Mutating a nanobody against an inhibitor I9 domain

The target is an inhibitor I9 domain-containing protein from Tricholomatineae: MSQSRSIIVFKESASMEDVRHLMDEVKQNGGHITNVYDSLFKGFAAVMSDTQLHTLQSAAKFRSSVIDYIESDGIVTTFA

The starting nanobody, numbered sequentially rather than by an antibody scheme, is: EVQLVESGGGLVQAGGSLGLSCSASGLLVRNYFTGWYRQAPGKQREFVARISPGGYLGYADTVKGRFTISRDNAKNTVYLQMNSLKPEDTAVYYCSSLNSNGNQYWGQGTLVTVSS

Here is the predicted structure of the unmutated complex.
Amino acid sequence: MSQSRSIIVFKESASMEDVRHLMDEVKQNGGHITNVYDSLFKGFAAVMSDTQLHTLQSAAKFRSSVIDYIESDGIVTTFA
Amino acid sequence: EVQLVESGGGLVQAGGSLGLSCSASGLLVRNYFTGWYRQAPGKQREFVARISPGGYLGYADTVKGRFTISRDNAKNTVYLQMNSLKPEDTAVYYCSSLNSNGNQYWGQGTLVTVSS
Repeated sequence: MSQSRSIIVFKESASMEDVRHLMDEVKQNGGHITNVYDSLFKGFAAVMSDTQLHTLQSAAKFRSSVIDYIESDGIVTTFA
Repeated sequence: EVQLVESGGGLVQAGGSLGLSCSASGLLVRNYFTGWYRQAPGKQREFVARISPGGYLGYADTVKGRFTISRDNAKNTVYLQMNSLKPEDTAVYYCSSLNSNGNQYWGQGTLVTVSS
């Protein structure tokens, strides 16, 4: 199922430029950015394919990744 | 209407501990990113800690190992346990929450003073 929205939370060391670059990559791969966050945390929310989500989840496991973690499912569908 | 009410601030000696509470109404803390910022006099507000809806925790480097954020969904309350306090931790501590649509809410703040 590829309809849920995921929230990509960046490490505190990441810049908003890092956030923008990943959003561009998500869009280039057919994803849709629904929100951008730059207060309590840096990140974005996007609707993306299961394949792309899995790719980002795998990339997030590397220590050098700018991604801290990915939160998926939950209250997003209540607001959509 | 959303309200966040902080409590637990006060005067504490360096090395001591203090627990802060953020009681929420008008939202369920389980469904929000909720966290703490602090602002010392003459300084910019800085991130302290957050807890995600899924329970992921984040901390500023300056507080890692000393502060613990937690959540009690039944009481609709988020806590910040502050241990090994230093004078540099003196600030007004603000609770904040953020929903997936980008709406952000703030409490009134609670003053923590750490004396040497």

All structures and binding changes here are computed predictions, not laboratory measurements.

1. Does T34A+S96N+N101H undermine the starting nanobody's predicted hold on the target? Yes, it does, so the start remains the current lead. Binder T34 in CDR1 and S96 in CDR3 only graze target L40, while the backbone of N101 in CDR3 hydrogen-bonds to target N35. The mutant cannot be placed reliably, leaving the cause open.

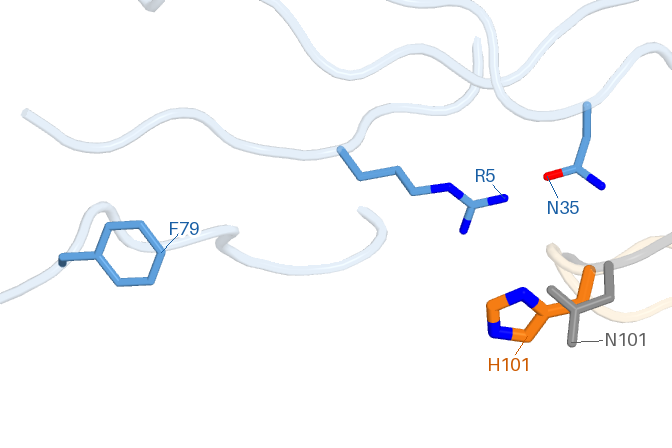
N101H near target R5, N35 and F79, with the old side chain gray, the new one orange and target residues blue. These views use one predicted model apiece and draw its polar contacts as dashes; the description keeps to bonds found in a majority of the models.

2. After R50K+Y56E+G102P, does predicted binding go down? Yes, steeply. In the lead's CDR2, R50 forms salt bridges with target E12 and D68 and rests on F41, while Y56 lies against target Y69. G102 in CDR3 makes little contact. No dependable complex emerges, but a glutamate beside this acidic patch or a backbone-stiffening proline could be responsible.

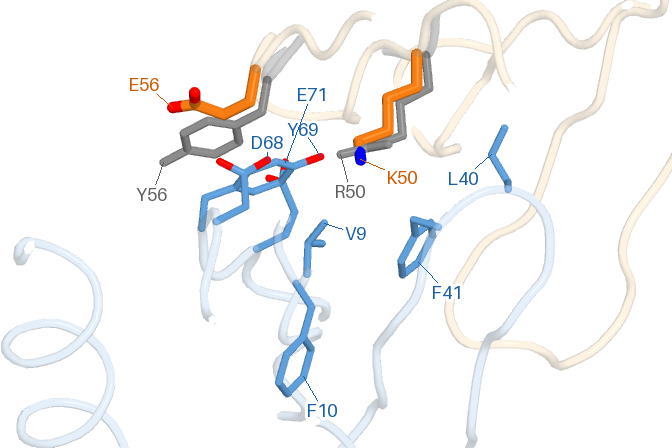
R50K+Y56E with target F41, D68, Y69 and E71.

3. How would F33W+Y56R+N101P change the interaction? It likely wouldn't change the predicted strength, and the lead stays. In CDR1, W33 keeps the phenylalanine's contacts with target I7 and F41 but loses V9. R56 still meets target Y69, and P101 preserves the backbone bond to target N35. Binder F47 gains target L40, while the binder's contacts with target S39, Y69 and E71 thin out, so gains and losses may cancel.

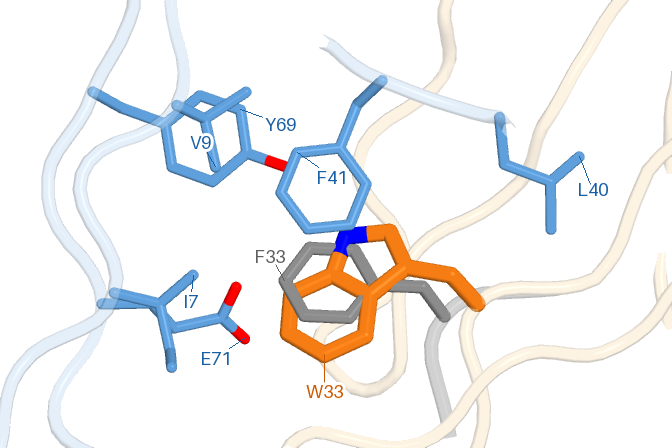
F33W with target I7, V9, F41 and Y69.

4. Is Y56R+S96G an improvement or a regression in predicted binding? An improvement, and it becomes the current lead. R56 lies against target Y69 as the tyrosine did, and its positive charge may suit the nearby acidic residues. G96, like the serine, hardly reaches target L40, but framework W106 now does, while binder P53 eases away from target E71. Neither mutation can be credited alone.

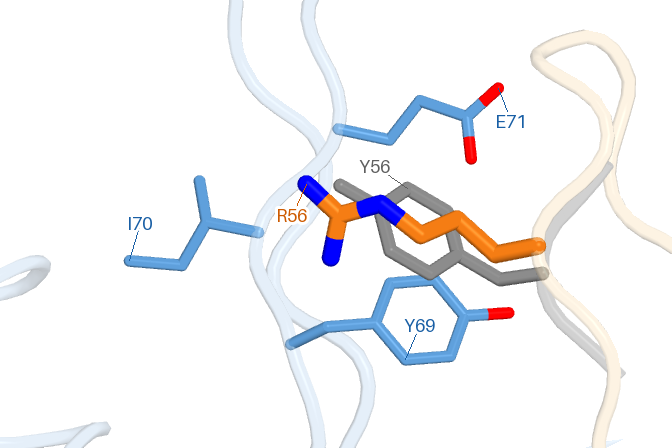
Y56R with target Y69, I70 and E71.

5. Does S52Y+G54T undermine what the current lead does well? Yes, predicted binding suffers badly. In CDR2, S52 sits against target Y69 and hydrogen-bonds to target E71, as does the backbone of G54. The mutant has no trustworthy placement; larger side chains may crowd this close approach to the target's strand.

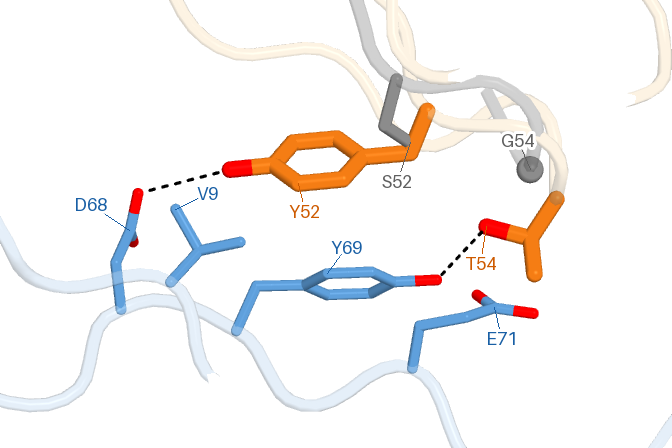
S52Y+G54T with target V9, Y69 and E71.

6. With S52G+S100D, does modelled binding fall? Yes, a long way. Glycine removes the hydroxyl that binder S52 offers target E71. In the lead's CDR3, S100 hydrogen-bonds to target R5, D73 and Y37 and touches I7. An aspartate there might pair with R5 but be repelled by D73, though no reliable structure settles this.

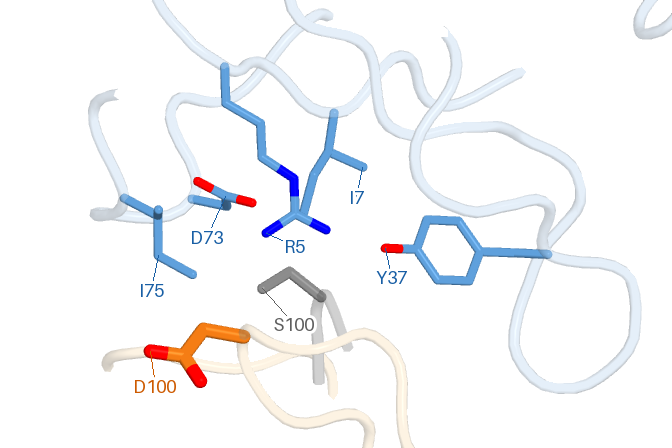
S100D with target R5, I7, Y37 and D73.

7. How would F33M+S52G change the interaction? It is predicted to weaken it greatly. Binder F33 covers target I7, V9, F41 and Y69, a hydrophobic surface that a flexible methionine may fill less well than a flat ring. The S52 hydroxyl is also missing again. With the complex uncertain, the two effects cannot be separated.

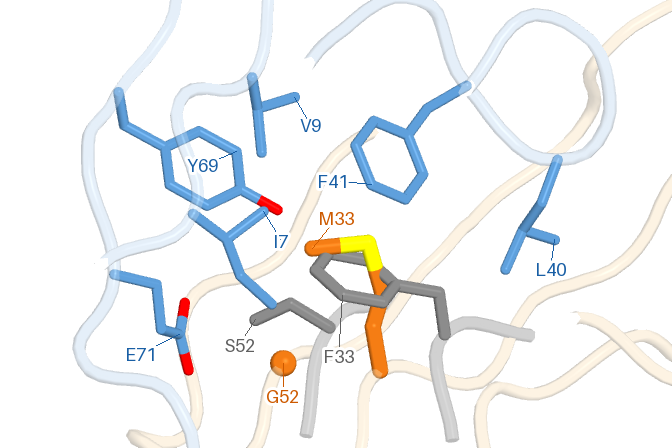
F33M+S52G with target I7, V9, F41, Y69 and E71.

8. Is L98V an improvement or a regression over the current lead? A predicted regression. L98 in CDR3 nestles against target Y37, L40 and F41. The shorter valine keeps Y37 and L40 but misses F41, and binder Q104 loses its hydrogen bond to target S39. In these surroundings, the leucine's extra reach seems useful.

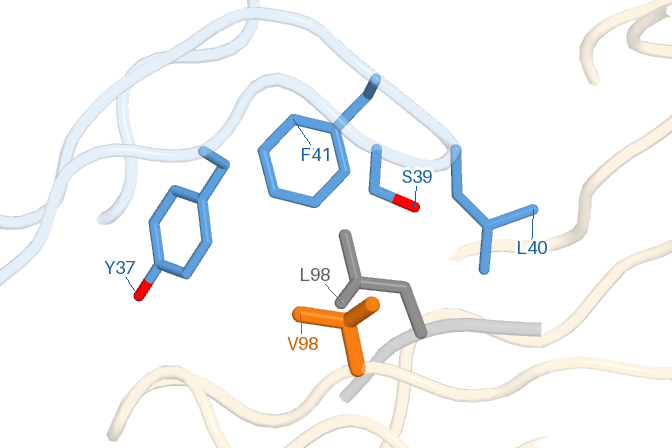
L98V with target Y37, S39, L40 and F41.

9. Does S52Y+G96L+N99H undermine the lead's modelled grip? Yes, severely, and no credible complex results. In CDR3, G96 and N99 merely brush target L40 and Y37, respectively. Tyrosine again replaces the small serine that bonds to target E71, a plausible culprit, although all three mutations add bulk.

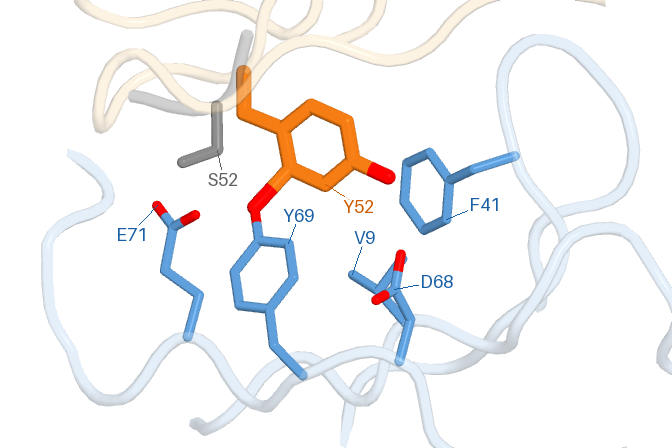
S52Y with target V9, F41, Y69 and E71.

10. After N99V alone, does predicted binding go down? Yes, sharply, and the nanobody's position becomes uncertain. Binder N99 scarcely meets target Y37, so the contacts do not explain the loss. The asparagine may help shape CDR3 in a way that a branched, nonpolar valine cannot.

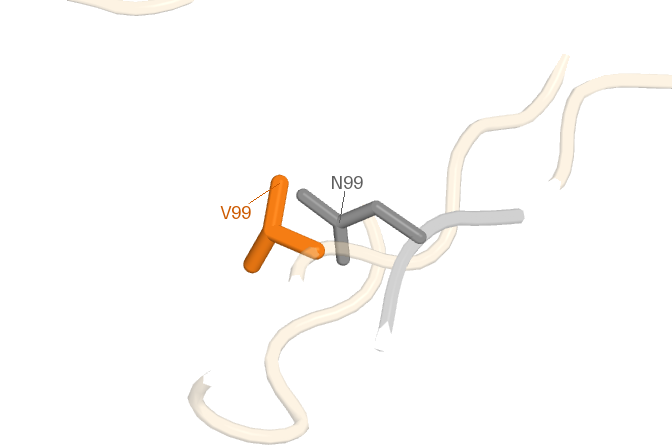
N99V, with no target residue close enough to be drawn.

11. How would F33L+P53Y+S97H change the interaction? It would weaken predicted binding drastically. Leucine removes the ring that binder F33 lays across target I7, V9, F41 and Y69. P53 in CDR2 and S97 in CDR3 only skim target E71 and L40, respectively, so enlarging them might disturb the loops. No firm model tells these possibilities apart.

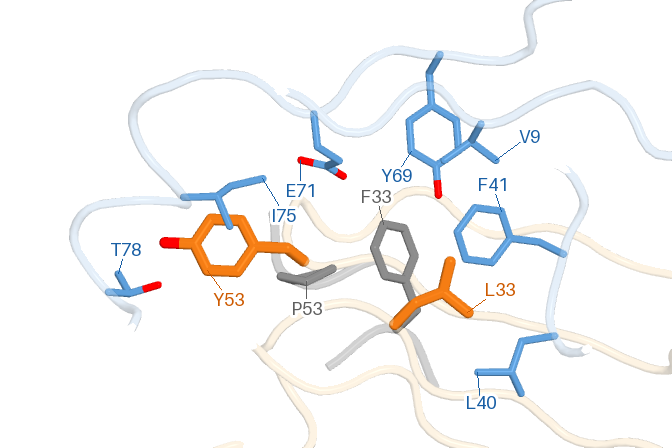
F33L+P53Y with target V9, F41, Y69 and E71.

12. Is S100V+G102N+Q104L an improvement or a regression? A predicted improvement, and all three mutations carry forward. V100 trades the serine's hydrogen bonds to target R5 and D73 for packing against them, keeping its I7 contact and Y37 backbone bond and adding one to target N35. Where glycine offered little, N102 bonds to the backbone of target V36 and leans on Y37. L104 swaps a hydrogen bond to target S39 for contact with L40. Together, the closer strand pairing and nonpolar cover appear to outweigh the lost bonds, including binder N101's to target R5.

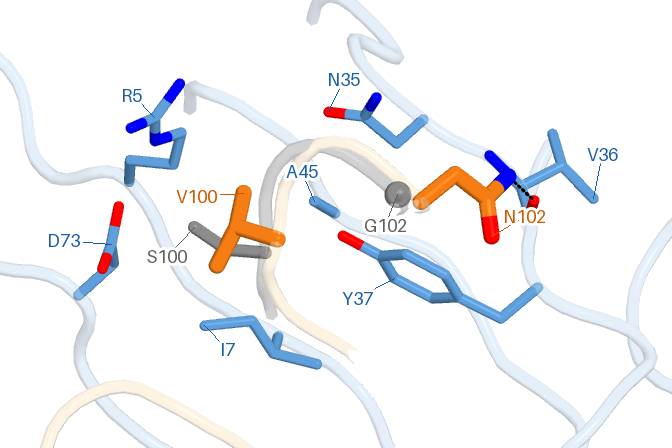
S100V+G102N with target R5, I7, N35, V36, Y37 and D73.

13. Does R56Y+S97A+L98H undermine the new lead? Yes, predicted binding is far weaker. Yet Y56 still meets target Y69, A97 stays marginal, and H98 keeps target L40 and F41 while adding Y37. Binder Y37 even gains a bond to the backbone of target S39. The contacts alone do not explain the drop; burying a polar histidine among hydrophobic residues or losing the arginine's charge may be costly.

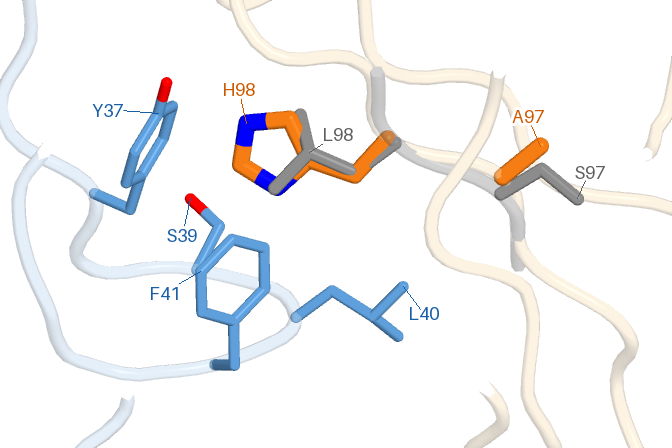
L98H+S97A with target Y37, S39, L40 and F41.

14. With S52W+G54A, does computed binding decline? Yes, heavily. W52 spreads over target V9, Y69 and E71, but neither it nor A54 keeps a hydrogen bond to E71. Binder F33 shifts from target I7 and V9 toward L40, and binder R50 exchanges its bond to the backbone of target L40 for a salt bridge with D68. The bulky ring probably pushes the interface out of register.

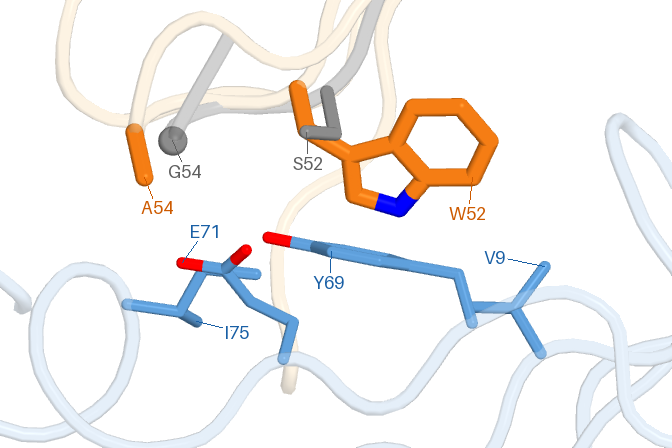
S52W+G54A with target V9, Y69 and E71.

15. How would G54E change the interaction? Predicted binding would stay about level, so the lead is unchanged. E54 keeps the glycine's backbone bond to target E71, lies against that residue and adds a bond to the backbone of target S72. Bringing two negative charges together may offset these gains. Position 54 evidently has room for more than glycine.

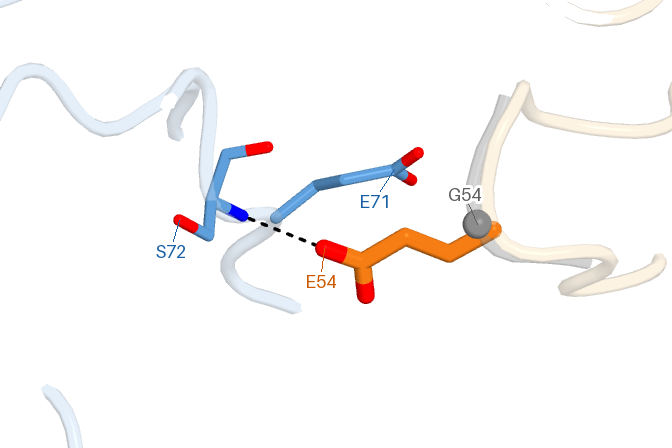
G54E with target E71 and S72.

16. Is F33L+R56K an improvement or a regression? A large predicted regression, without a convincing complex. Lysine keeps the charge of binder R56 but lacks the flat end that can lie on target Y69. Leucine again removes the ring over target I7, V9 and F41, which is the recurring suspect.

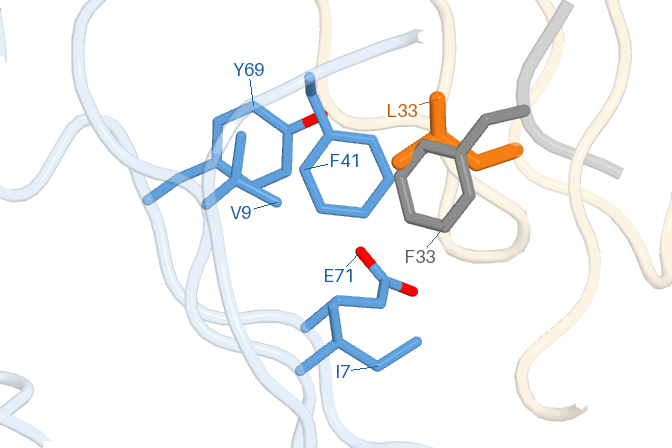
F33L with target I7, V9, F41 and Y69.

17. Does F33D+P53R+R56F undermine the lead's predicted binding? Yes, profoundly. Aspartate brings a charge to the hydrophobic patch that binder F33 covers, where burial is likely expensive. Arginine replaces the rigid P53 near target E71, and phenylalanine removes the positive charge beside target Y69. The mutant's placement is too doubtful to apportion blame.

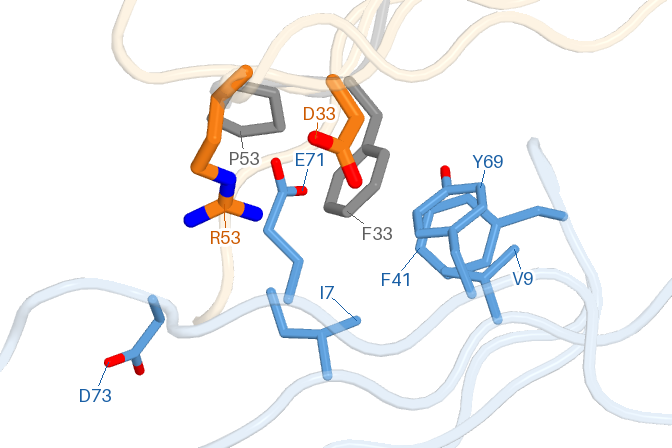
F33D+P53R with target I7, V9, F41 and E71.

18. After F33W, does predicted binding go down? No, it goes up instead, and this becomes the current lead. Tryptophan keeps target I7 and F41, gives up V9 and adds a hydrogen bond to target Y69, which phenylalanine's ring cannot make. That bond is absent in design 3, where W33 has different companions, and may explain the gain here.

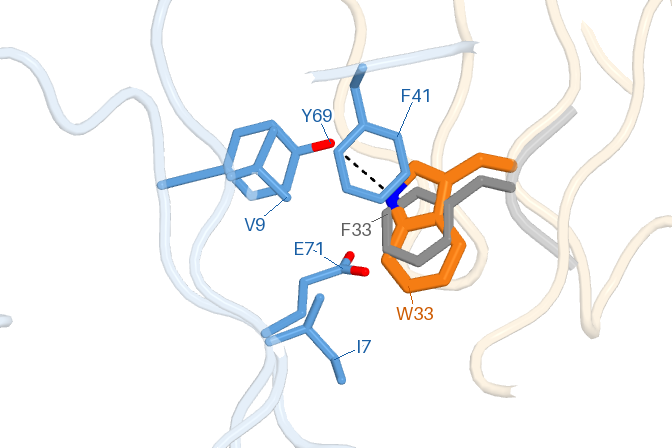
F33W with target I7, V9, F41, Y69 and E71.

19. How would R50I+G54E+L98V change the interaction? It is predicted to strengthen it, and all three mutations are kept. I50 abandons the arginine's salt bridge with target E12 and bond to the L40 backbone, making nonpolar contact with L40 and F41. E54 repeats its contacts from design 15. Unlike in design 8, V98 retains both target L40 and F41. Binder W33 gains target V9, and L104 gains target S39. Since G54E alone is neutral and L98V alone hurts an earlier lead, a jointly repacked hydrophobic centre is a plausible explanation, but R50I is never isolated.

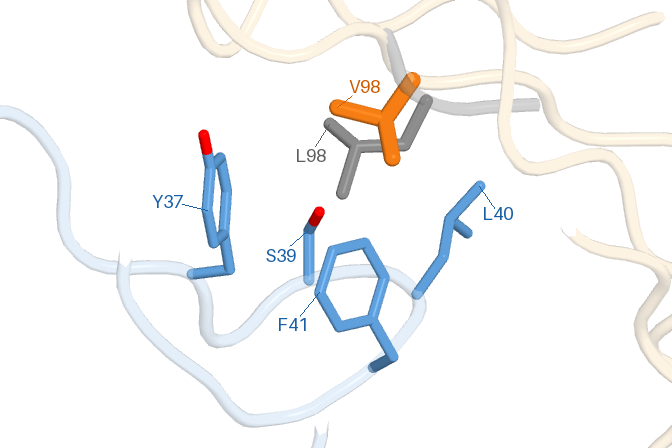
L98V with target Y37, S39, L40 and F41.

Design 19 is the best overall, with a confidently modelled interface and far better predicted binding than the start. It carries F33W+R50I+G54E+Y56R+S96G+L98V+S100V+G102N+Q104L, and its sequence is: EVQLVESGGGLVQAGGSLGLSCSASGLLVRNYWTGWYRQAPGKQREFVAIISPEGRLGYADTVKGRFTISRDNAKNTVYLQMNSLKPEDTAVYYCGSVNVNNNLYWGQGTLVTVSS

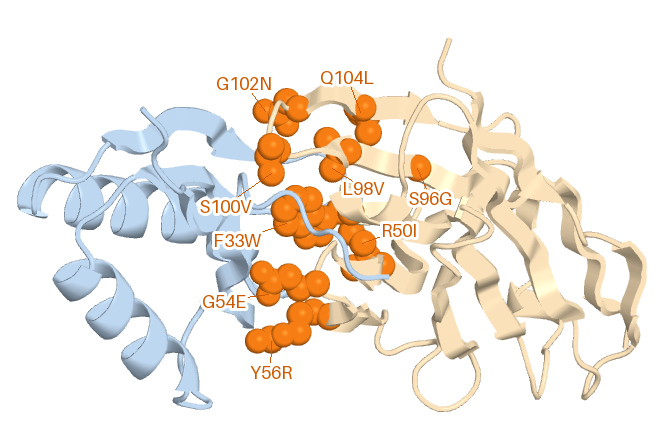
The final complex, with the target pale blue, the binder pale orange and side chains that differ from the start as orange spheres.

So what does this target want from a binder? The predictions favor hydrophobic cover for target I7, V9, L40 and F41. An aromatic residue at binder position 33 is central, preferably tryptophan, which can also bond to target Y69. Around the target's L40 and F41 loop, they favor aliphatic side chains at binder positions 50, 98 and 104, supported by framework Y37 and W106. Whether leucine or valine fits at 98 seems to depend on the rest of the design.

On either side, the predictions favor hydrogen bonds to the target's strands. Binder V100 and N102 hold target N35, V36 and Y37, while a small S52 and the backbone at 54 hold target E71, with R56 against target Y69. The original salt bridge to target E12 appears dispensable.

The clearest thing to avoid is valine in place of binder N99, despite how little that position touches the target. Replacing S52, putting a nonaromatic residue at 33, or introducing D100 or H98 also accompanies large predicted losses, though always alongside other mutations.